# Fitting a nanobody to shikimate kinase

This site on bacterial shikimate kinase poses a mixed chemical problem: nonpolar side chains, which favor burial, lie among charged groups, which are costly to strip of water. A binder has to accommodate both. Nothing here rests on binding measurements; every structure and outcome is computed.

Target sequence: MAKQNIILTGFMGTGKTTVGKLLAAHLGYDFVDTDHLIEVRSGQSIPEIFREKGEAAFREMEAALACELAEKKALVISTGGRMMLDPANAKALGRTGTVFCLMATPEEILERVSRDTHIRPLLEAPDPIERIVGLMRQREEGYGRFPRLMTSGKTPAQVMADLLRMLSSEKA

Starting nanobody: EVQLQASGGGLVQAGGSLRLSCAASRSISSDWAMGWYRQAPGKQRELVASIYGNGTTYYPDSVKGRFAISRDNAENTVYLQMNSLKPEDTAVYYCNTVNEYFQHFWGQGTQVTVSS

Backbone model:
């Protein structure tokens, strides 16, 4: 059977949610943001989960959600930046979905993250660009497992058009 | 909540060496970035060393070749070896870790004073 789901992954600040909503509307699919769903179900923000419950608890929530969503169809799923780098999650979601990694320049990621006023107090470093570059390089091999699409300099509609072209190529 | 405890600061003569340690209160994922920042009086806090889960390191030009960062994941500890110290290195040194959501966790500082 053809894969019935589309998975958008990549760092925060790459436009996954905006593009994902447009793509879902275009295809007549439902849209799911895994980070948002975890926050709603837990009653805590992601930063609160990390501070109060720790990373392991958050990764368990991601794994449970990966298994749950893999059994559904006709979804566009925007994942947290690390969710698809876990081999078990990638295997589960990749079985029923086609995965794309959205990319943006480190400068654009920093700009988007810095504009979020309830996140800004947590960004204490005056210039985190080298930390962003380093984190992106650390994940380059893992993200390289998936088709990548640079979003910088493009509108959400242009990014969606590119994804639709890539989807047509995948069916070949 | 992760708590970071920096130690190993002190007074040293120019040209000398110090080794800072930073212990985490619980296990830190290997793919969180860890690092050291410093802040001299009246100046902004600046990054002086980073180490990532793949072992890659970063140093600004001001300390490159003189400082070396390492981490011991089994001990939840990161180290900063500081060699060829200069009076300009005088500052409070803070250890730090950062996750993929760019959320920072900071330690209390340790004072390093380099006399001429």
């Amino acid at each position: 059977m053809a894969k019935q789901n589309i998975i958008l992954t990549g760092f925060m600040g790459t436009g996954k949610t905006t593009v994902g909503k447009l793509l879902a509307a275009h295809l007549g699919y439902d849209f799911v943001d895994t980070d948002h769903l975890i926050e709603v179900r837990s009653g805590q923000s992601i930063p609160e989960i990390f501070r109060e419950k720790g990373e392991a608890a958050f990764r368990e929530m991601e794994a449970a959600l990966a298994c749950e969503l893999a059994e559904k169809k006709a979804l566009v799923i925007s994942t947290g930046g690390r969710m698809m780098l876990d081999p078990a999650n990638a295997k589960a979601l990749g079985r029923t979905g086609t995965v794309f990694c959205l990319m943006a320049t480190p400068e654009e990621i920093l700009e988007r993250v810095s504009r979020d006023t309830h996140i800004r107090p947590l960004l204490e470093a005056p210039d985190p660009i080298e930390r962003i570059v380093g984190l992106m390089r650390q994940r380059e091999e893992g993200y390289g497992r998936f088709p990548r699409l640079m979003t910088s300099g493009k509108t959400p509609a242009q990014v969606m058009a590119d994804l639709l072209r890539m989807l047509s190529s995948e069916k070949a | 909540e992760v708590q970071l405890q920096a130690s190993g600061g002190g007074l040293v003569q120019a040209g000398g060496s110090l080794r800072l340690s930073c212990a985490a209160s619980r296990s830190i994922s290997s793919d969180w970035a860890m690092g050291w920042y410093r802040q001299a009086p009246g100046k902004q806090r600046e990054l002086v060393a980073s180490i990532y889960g793949n072992g890659t390191t970063y140093y600004p030009d001001s300390v490159k070749g003189r400082f070396a960062i390492s981490r011991d994941n089994a001990e939840n500890t990161v180290y900063l070896q500081m060699n060829s110290l200069k009076p300009e290195d005088t500052a409070v040194y803070y250890c730090n870790t950062v996750n993929e959501y760019f959320q920072h966790f900071w330690g209390q500082g340790t004072q390093v004073t380099v006399s001429s």

Numbering is sequential along each chain, with no antibody scheme applied. Target residues are labelled as such; all others belong to the binder, whose variable loops are CDR1, CDR2 and CDR3. Each trial modifies the running best, initially the starting nanobody, and edits carry forward only where stated.

## CDR1 and the aromatic residues of CDR3

Trial 1. If D31S is tested, it is expected to come out far behind the running best. Asp31 in CDR1 forms salt bridges with target Arg82 and Arg139, despite lying near the like-charged target Glu55. The variant cannot be placed reliably on the target, but losing the carboxylate probably costs more than relieving the repulsion returns.

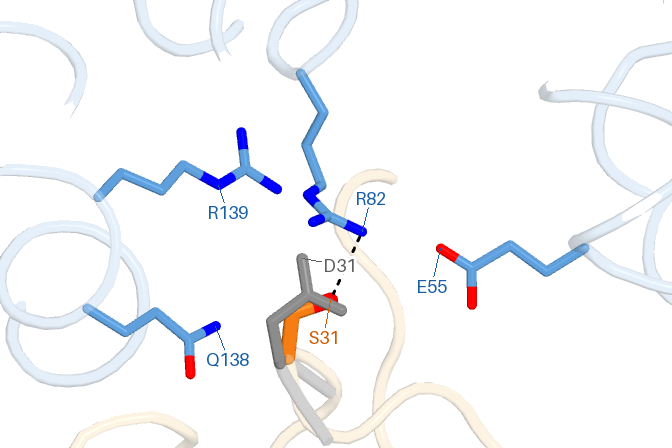
D31S beside target Glu55, Arg82, Gln138 and Arg139, with the old side chain gray, the new one orange and target residues blue. Each close-up shows one of several predicted models, with close polar atoms joined by dashes; the text goes by what most predictions agree on, which may be fewer bonds.

Trial 2. Variant N99K+Y101F+F102S is predicted to be strongly affinity-lowering. In CDR3, Asn99 only grazes the target, Tyr101 hydrogen-bonds to target Asp35, and Phe102 sits among nonpolar residues including target Phe11, Met12 and Ile132. The edits add a charge, delete a hydroxyl and remove a ring. No dependable complex emerges, and their effects cannot be separated.

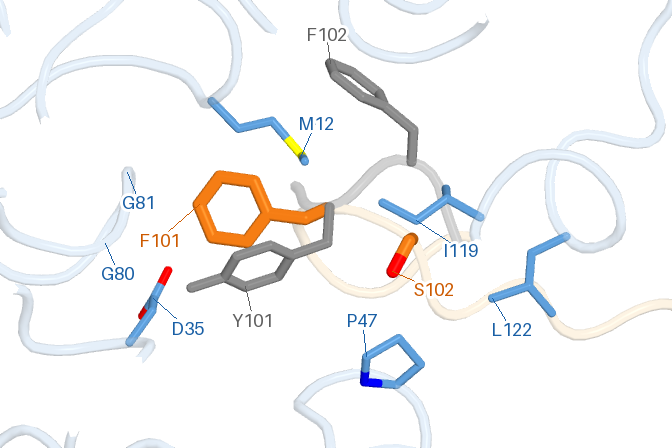
Y101F+F102S, with the variant laid onto the earlier pose, near target Met12, Asp35, Pro47 and Leu122.

Trial 3. Computed for F102D: weaker binding to the target. Aspartate leaves the phenylalanine's hydrophobic pocket, lying against target Pro121 and Leu122 and hydrogen-bonding to the latter's backbone. Asn96 also loses its hydrogen bond to target Arg131. The new polar contact apparently cannot replace a buried ring.

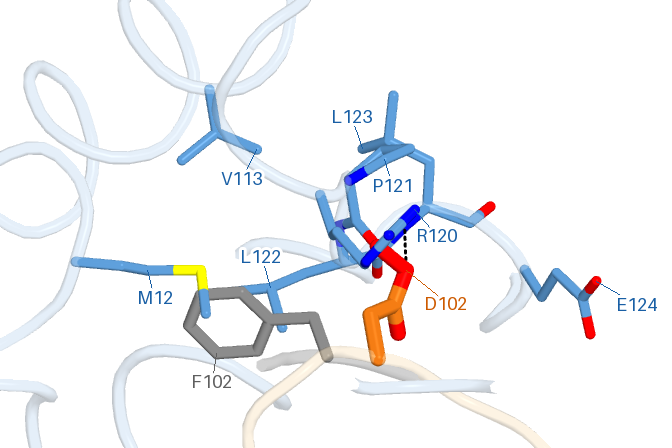
F102D with target Met12, Val113, Pro121, Leu122 and Leu123.

Trial 4. The modelled interaction made by the F105W variant gains strength over the running best. Phe105 in CDR3 rests against target Arg51, whereas tryptophan meets target Phe50. Framework Arg45 and Trp106 gain contacts with target Pro126 and Ala125, respectively. Better packing plausibly outweighs the lost salt bridge between Asp31 and target Arg139. F105W is carried forward.

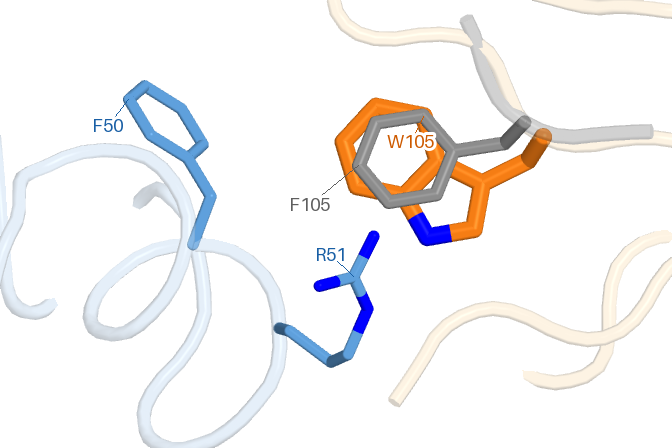
F105W with target Phe50 and Arg51.

Trial 5. What R26H+A33Y+Y101T does to predicted binding is reduce it sharply. In CDR1, Arg26 is peripheral and Ala33 makes a backbone hydrogen bond with target Arg131. Tyr101 fits among target Met12, Asp35, Ile46, Phe50 and Phe58, a space threonine is probably too short to fill. The variant's placement is uncertain, however, and bulk at position 33 could also matter.

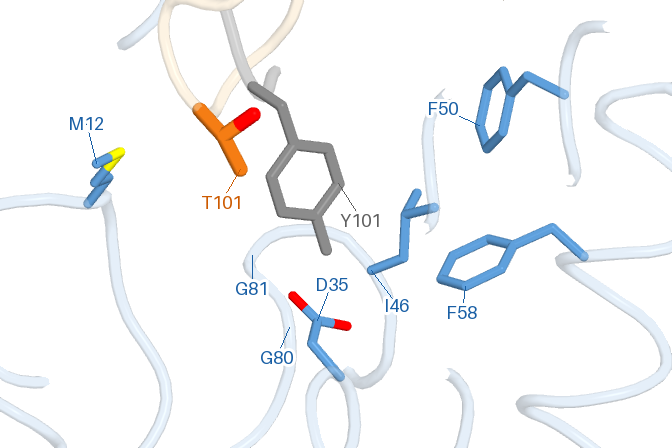
Y101T with target Met12, Asp35, Ile46, Phe50 and Phe58.

Trial 6. Summary for Q103L: a predicted improvement. Gln103 in CDR3 hydrogen-bonds to the backbone of target Pro47. Leucine gives up that bond but nestles against target Pro47, Phe50 and Pro121. These rings offer largely nonpolar surfaces, which likely suit a hydrocarbon better than an amide. Q103L joins the running best.

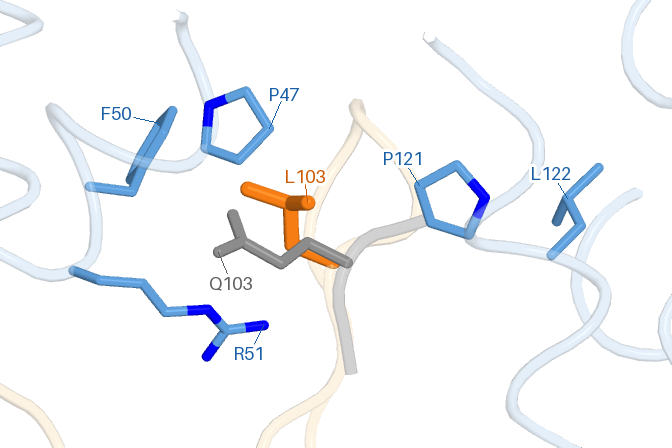
Q103L with target Pro47, Phe50, Arg51, Pro121 and Leu122.

## The face opposite the target's Arg131 helix

Trial 7. If S30T+G35W+S50W is tested, it is expected to fall far behind the running best. Position 30 makes little contact before or after. Trp35 in CDR1 presses against target Arg131 and Leu135, where glycine hardly reaches. In CDR2, Trp50 forfeits serine's hydrogen bond to target Arg131, and Tyr52 loses its hydrogen bonds to target Glu130. The large rings may together crowd this face.

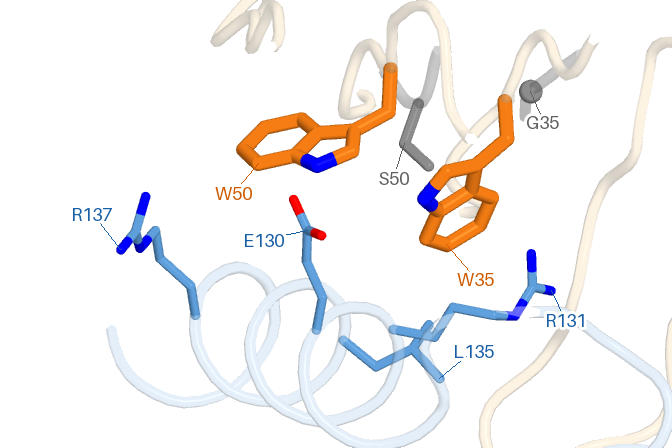
G35W+S50W with target Glu130, Arg131, Leu135 and Arg137.

Trial 8. Variant Y52Q+N96M+Y101L is computed to be strongly affinity-lowering. Tyr52 lies along target Arg131, Gly134 and Leu135, while Asn96 and Tyr101 hydrogen-bond to target Arg131 and Asp35, respectively. Methionine and leucine side chains cannot reproduce those bonds, and both aromatic rings disappear. The variant yields no trustworthy structure, and any of these losses could contribute.

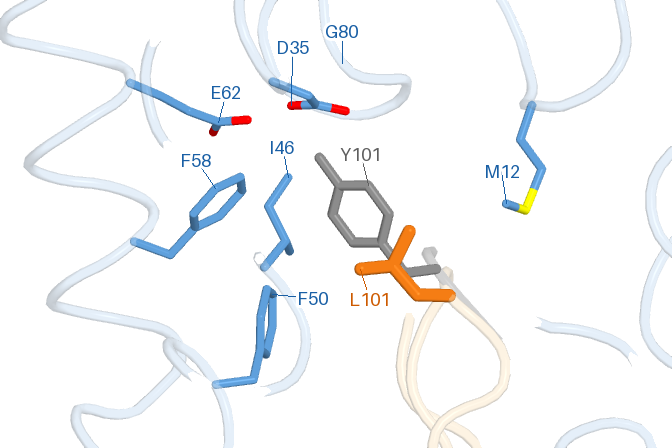
Y101L with target Met12, Asp35, Ile46, Phe50 and Phe58.

Trial 9. Computed for V98F: weaker binding to the target. Val98 in CDR3 touches target Arg131, and phenylalanine reaches target Leu135 as well. Around that arginine, framework Tyr37 gains a hydrogen bond, but Ser50 loses its own and Tyr52 loses packing. The ring may disturb its neighbors more than its added contact repays.

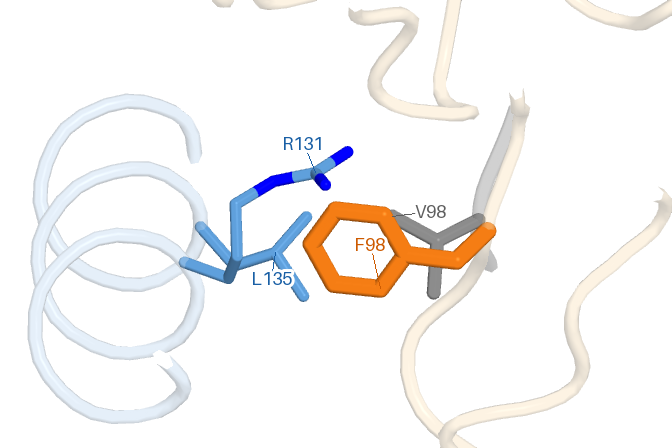
V98F with target Arg131 and Leu135.

Trial 10. The modelled interaction made by G35L+Y58F+F102V loses much strength against the running best. Leu35 reaches target Arg131, and Phe58 in CDR2 preserves tyrosine's contact with target Glu130. The binder shifts, however, leaving Val102 against target Pro47 and Phe50, away from the pocket Phe102 occupies. Vacating that pocket is a plausible cause, consistent with F102D, though it is not isolated here.

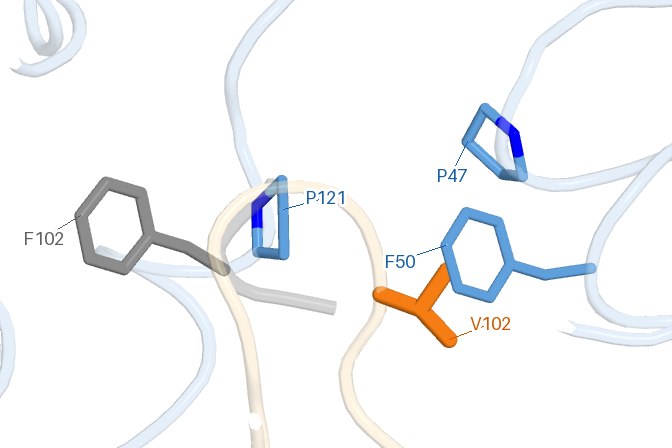
F102V, with the old binder laid onto the new pose, near target Pro47, Phe50 and Pro121.

Trial 11. What Y52T+N54S+L103Q does to predicted binding is reduce it. Of Tyr52's broad contact with the helix, threonine keeps only target Gly134. Ser54 adds hydrogen bonding to target Gln138, which asparagine simply leans against, and Gln103 regains its bond to target Pro47. Lost packing at positions 52 and 103 probably outweighs these polar gains, as trial 6 suggests for the latter.

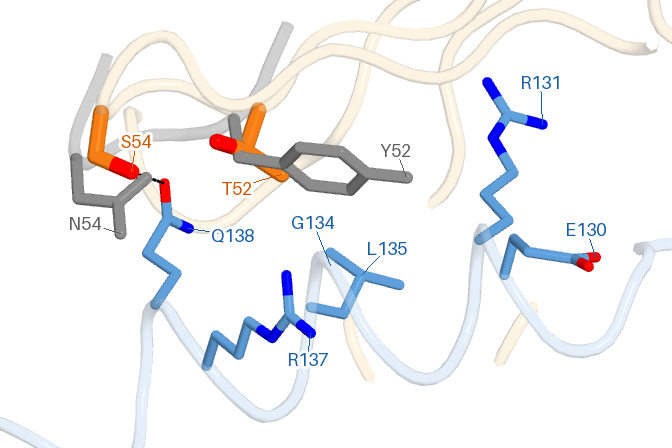
Y52T+N54S with target Glu130, Arg131, Gly134, Leu135 and Gln138.

## The polar patch around target Arg82 and Gln138

Trial 12. Summary for D31E: a neutral change in predicted binding. Glutamate keeps the salt bridge to target Arg82 and the hydrogen bonding to target Gln138, while dropping the bridge to target Arg139 that Asp31 makes in the running best. Set beside D31S, this suggests that charge matters more here than length. Asp31 stays.

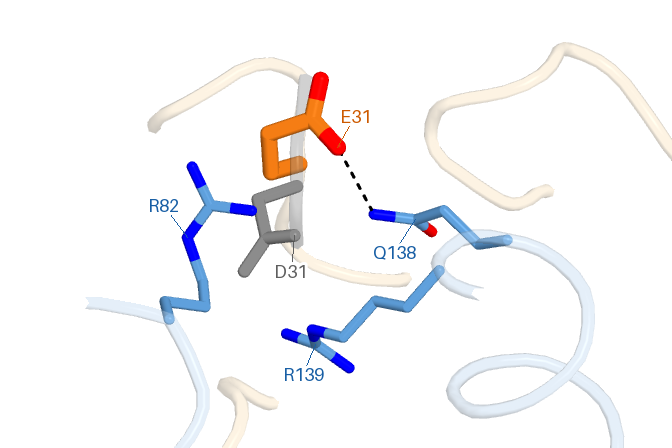
D31E with target Arg82, Gln138 and Arg139.

Trial 13. If S30N is tested, it is expected to come out about level with the running best. Ser30 in CDR1 merely brushes target Gln138, whereas Asn30 makes a backbone hydrogen bond with it. Such a bond may only replace one with water, leaving little net gain.

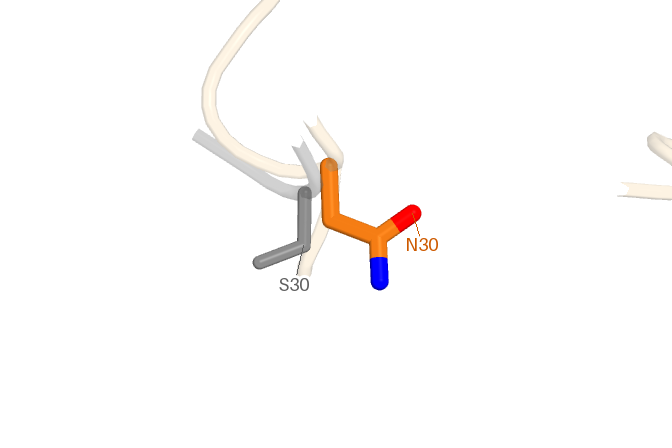
S30N, with no target residue close enough to be drawn.

Trial 14. Variant S50D+G53S+E100K is predicted to be strongly affinity-lowering. Ser50 hydrogen-bonds to target Arg131, Gly53 makes a backbone hydrogen bond with target Gln138, and Glu100 in CDR3 pairs with target Arg59 while touching target Arg82. Lysine would likely be repelled by these arginines, but the variant has no well-defined binding mode, and the CDR2 edits may share responsibility.

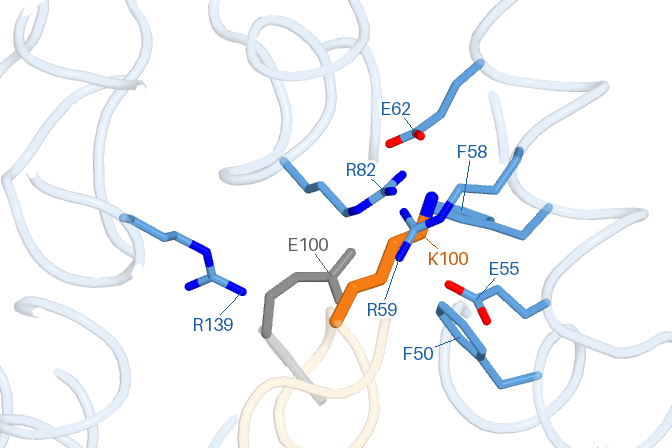
E100K, with the variant laid onto the earlier pose, near target Glu55, Arg59, Arg82 and Arg139.

## The flanks of CDR3 and the edge of CDR1

Trial 15. Computed for T56N+V98F+H104D: tighter binding to the target. Asn56 in CDR2 just skims target Arg137, where threonine has no lasting contact, and Phe98 again spans target Arg131 and Leu135. His104 contacts target Arg51 and Ala125; aspartate instead forms a salt bridge with target Arg131. Since V98F alone is unfavorable, the gain appears to need at least one companion edit, with the new charge pair the likeliest explanation. All three edits are carried forward.

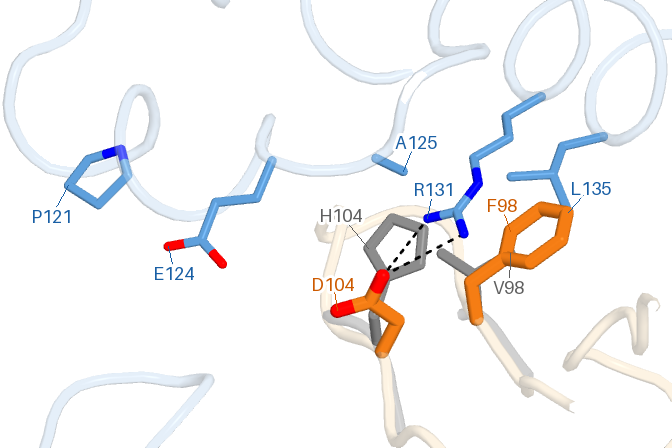
H104D+V98F with target Pro121, Glu124, Ala125, Arg131 and Leu135.

Trial 16. The modelled interaction made by N99E loses strength against the running best. Asn99 scarcely meets target Phe50 and Leu135. Glutamate settles against that phenylalanine, while Asp31 loses a salt bridge with target Arg59. Placing an unpaired carboxylate on a nonpolar surface may explain the cost.

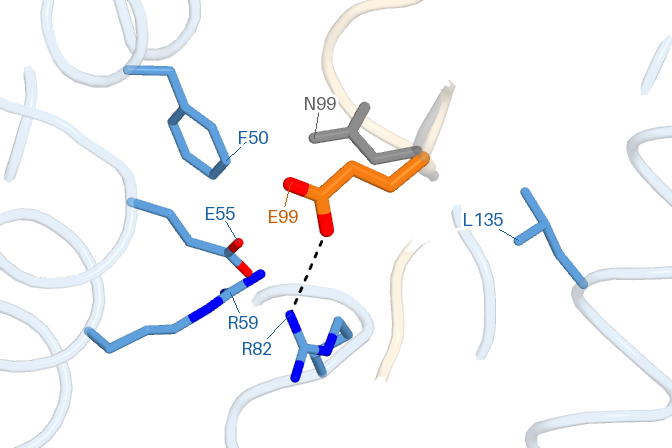
N99E with target Phe50, Glu55, Arg59, Arg82 and Leu135.

Trial 17. What F98D does to predicted binding is reduce it greatly. Aspartate trades the ring's packing against target Arg131 and Leu135 for a salt bridge with the arginine, and Tyr37 loses a hydrogen bond to target Asp127. Because Asp104 already pairs with that arginine in the running best, another acid may add little while sacrificing nonpolar burial.

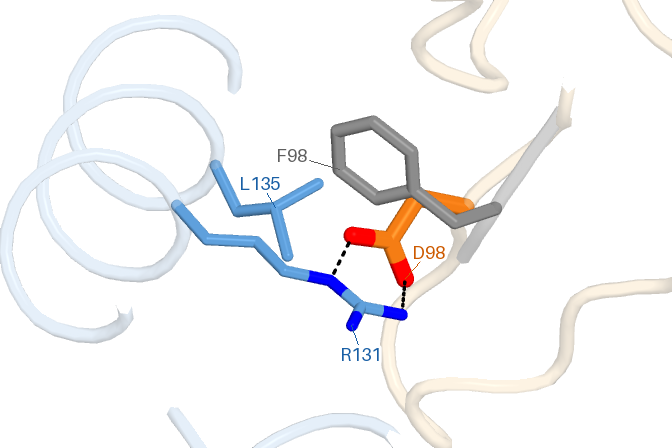
F98D with target Arg131 and Leu135.

Trial 18. Summary for S30N on the present running best: a predicted neutral change. Serine and asparagine now both make the backbone hydrogen bond with target Gln138, so the choice between them seems unimportant. Ser30 stays.

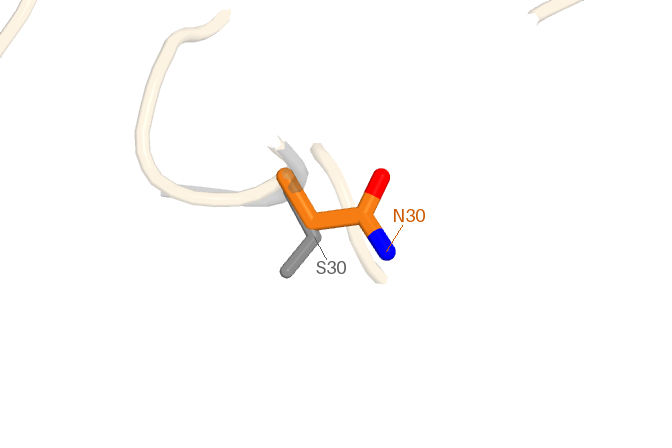
S30N, with no target residue near enough to appear.

## The interface as a whole

The overall best design comes from trial 15 and carries T56N+V98F+Q103L+H104D+F105W. It is predicted to bind far better than the starting nanobody, through a confidently modelled interface.

Its sequence: EVQLQASGGGLVQAGGSLRLSCAASRSISSDWAMGWYRQAPGKQRELVASIYGNGNTYYPDSVKGRFAISRDNAENTVYLQMNSLKPEDTAVYYCNTFNEYFLDWWGQGTQVTVSS

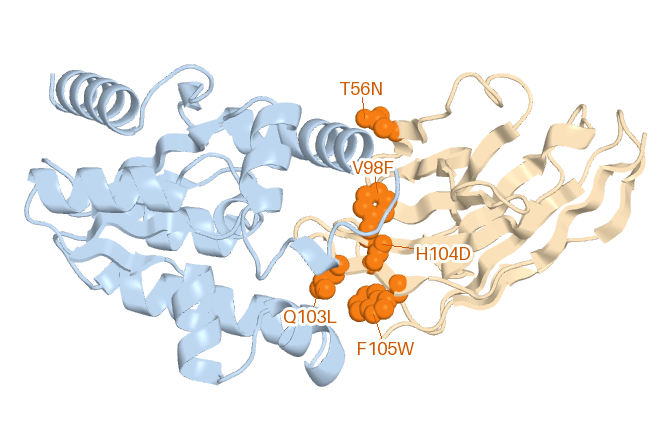
The whole final complex, with the target pale blue, the binder pale orange and side chains that differ from the start as orange spheres.

The predictions favor a nonpolar center built from CDR3. Tyr101 packs among target Met12, Ile46, Phe50 and Phe58 while hydrogen-bonding to target Asp35. Phe102 fills the pocket beside target Val113, Leu123 and Ile132, and Leu103 covers target Pro47 and Phe50. Tryptophan is favored at 105, although the final contacts do not explain why. Phe98 is clearly preferred to aspartate, but appears in an improvement over Val98 only alongside T56N+H104D.

Around this center, they favor acids facing arginines: aspartate or glutamate at 31 for target Arg82, and probably Glu100 for target Arg59 or Arg139 and Asp104 for target Arg131. Tyr52 seems worth keeping along the helix, while position 30 accepts serine or asparagine.

The predictions disfavor acids at 98, 99 and 102, and serine at 31. Less certainly, because the evidence comes from combined edits, they also argue against replacing Tyr101, reversing the charge at 100, or adding bulk at 35 and 50.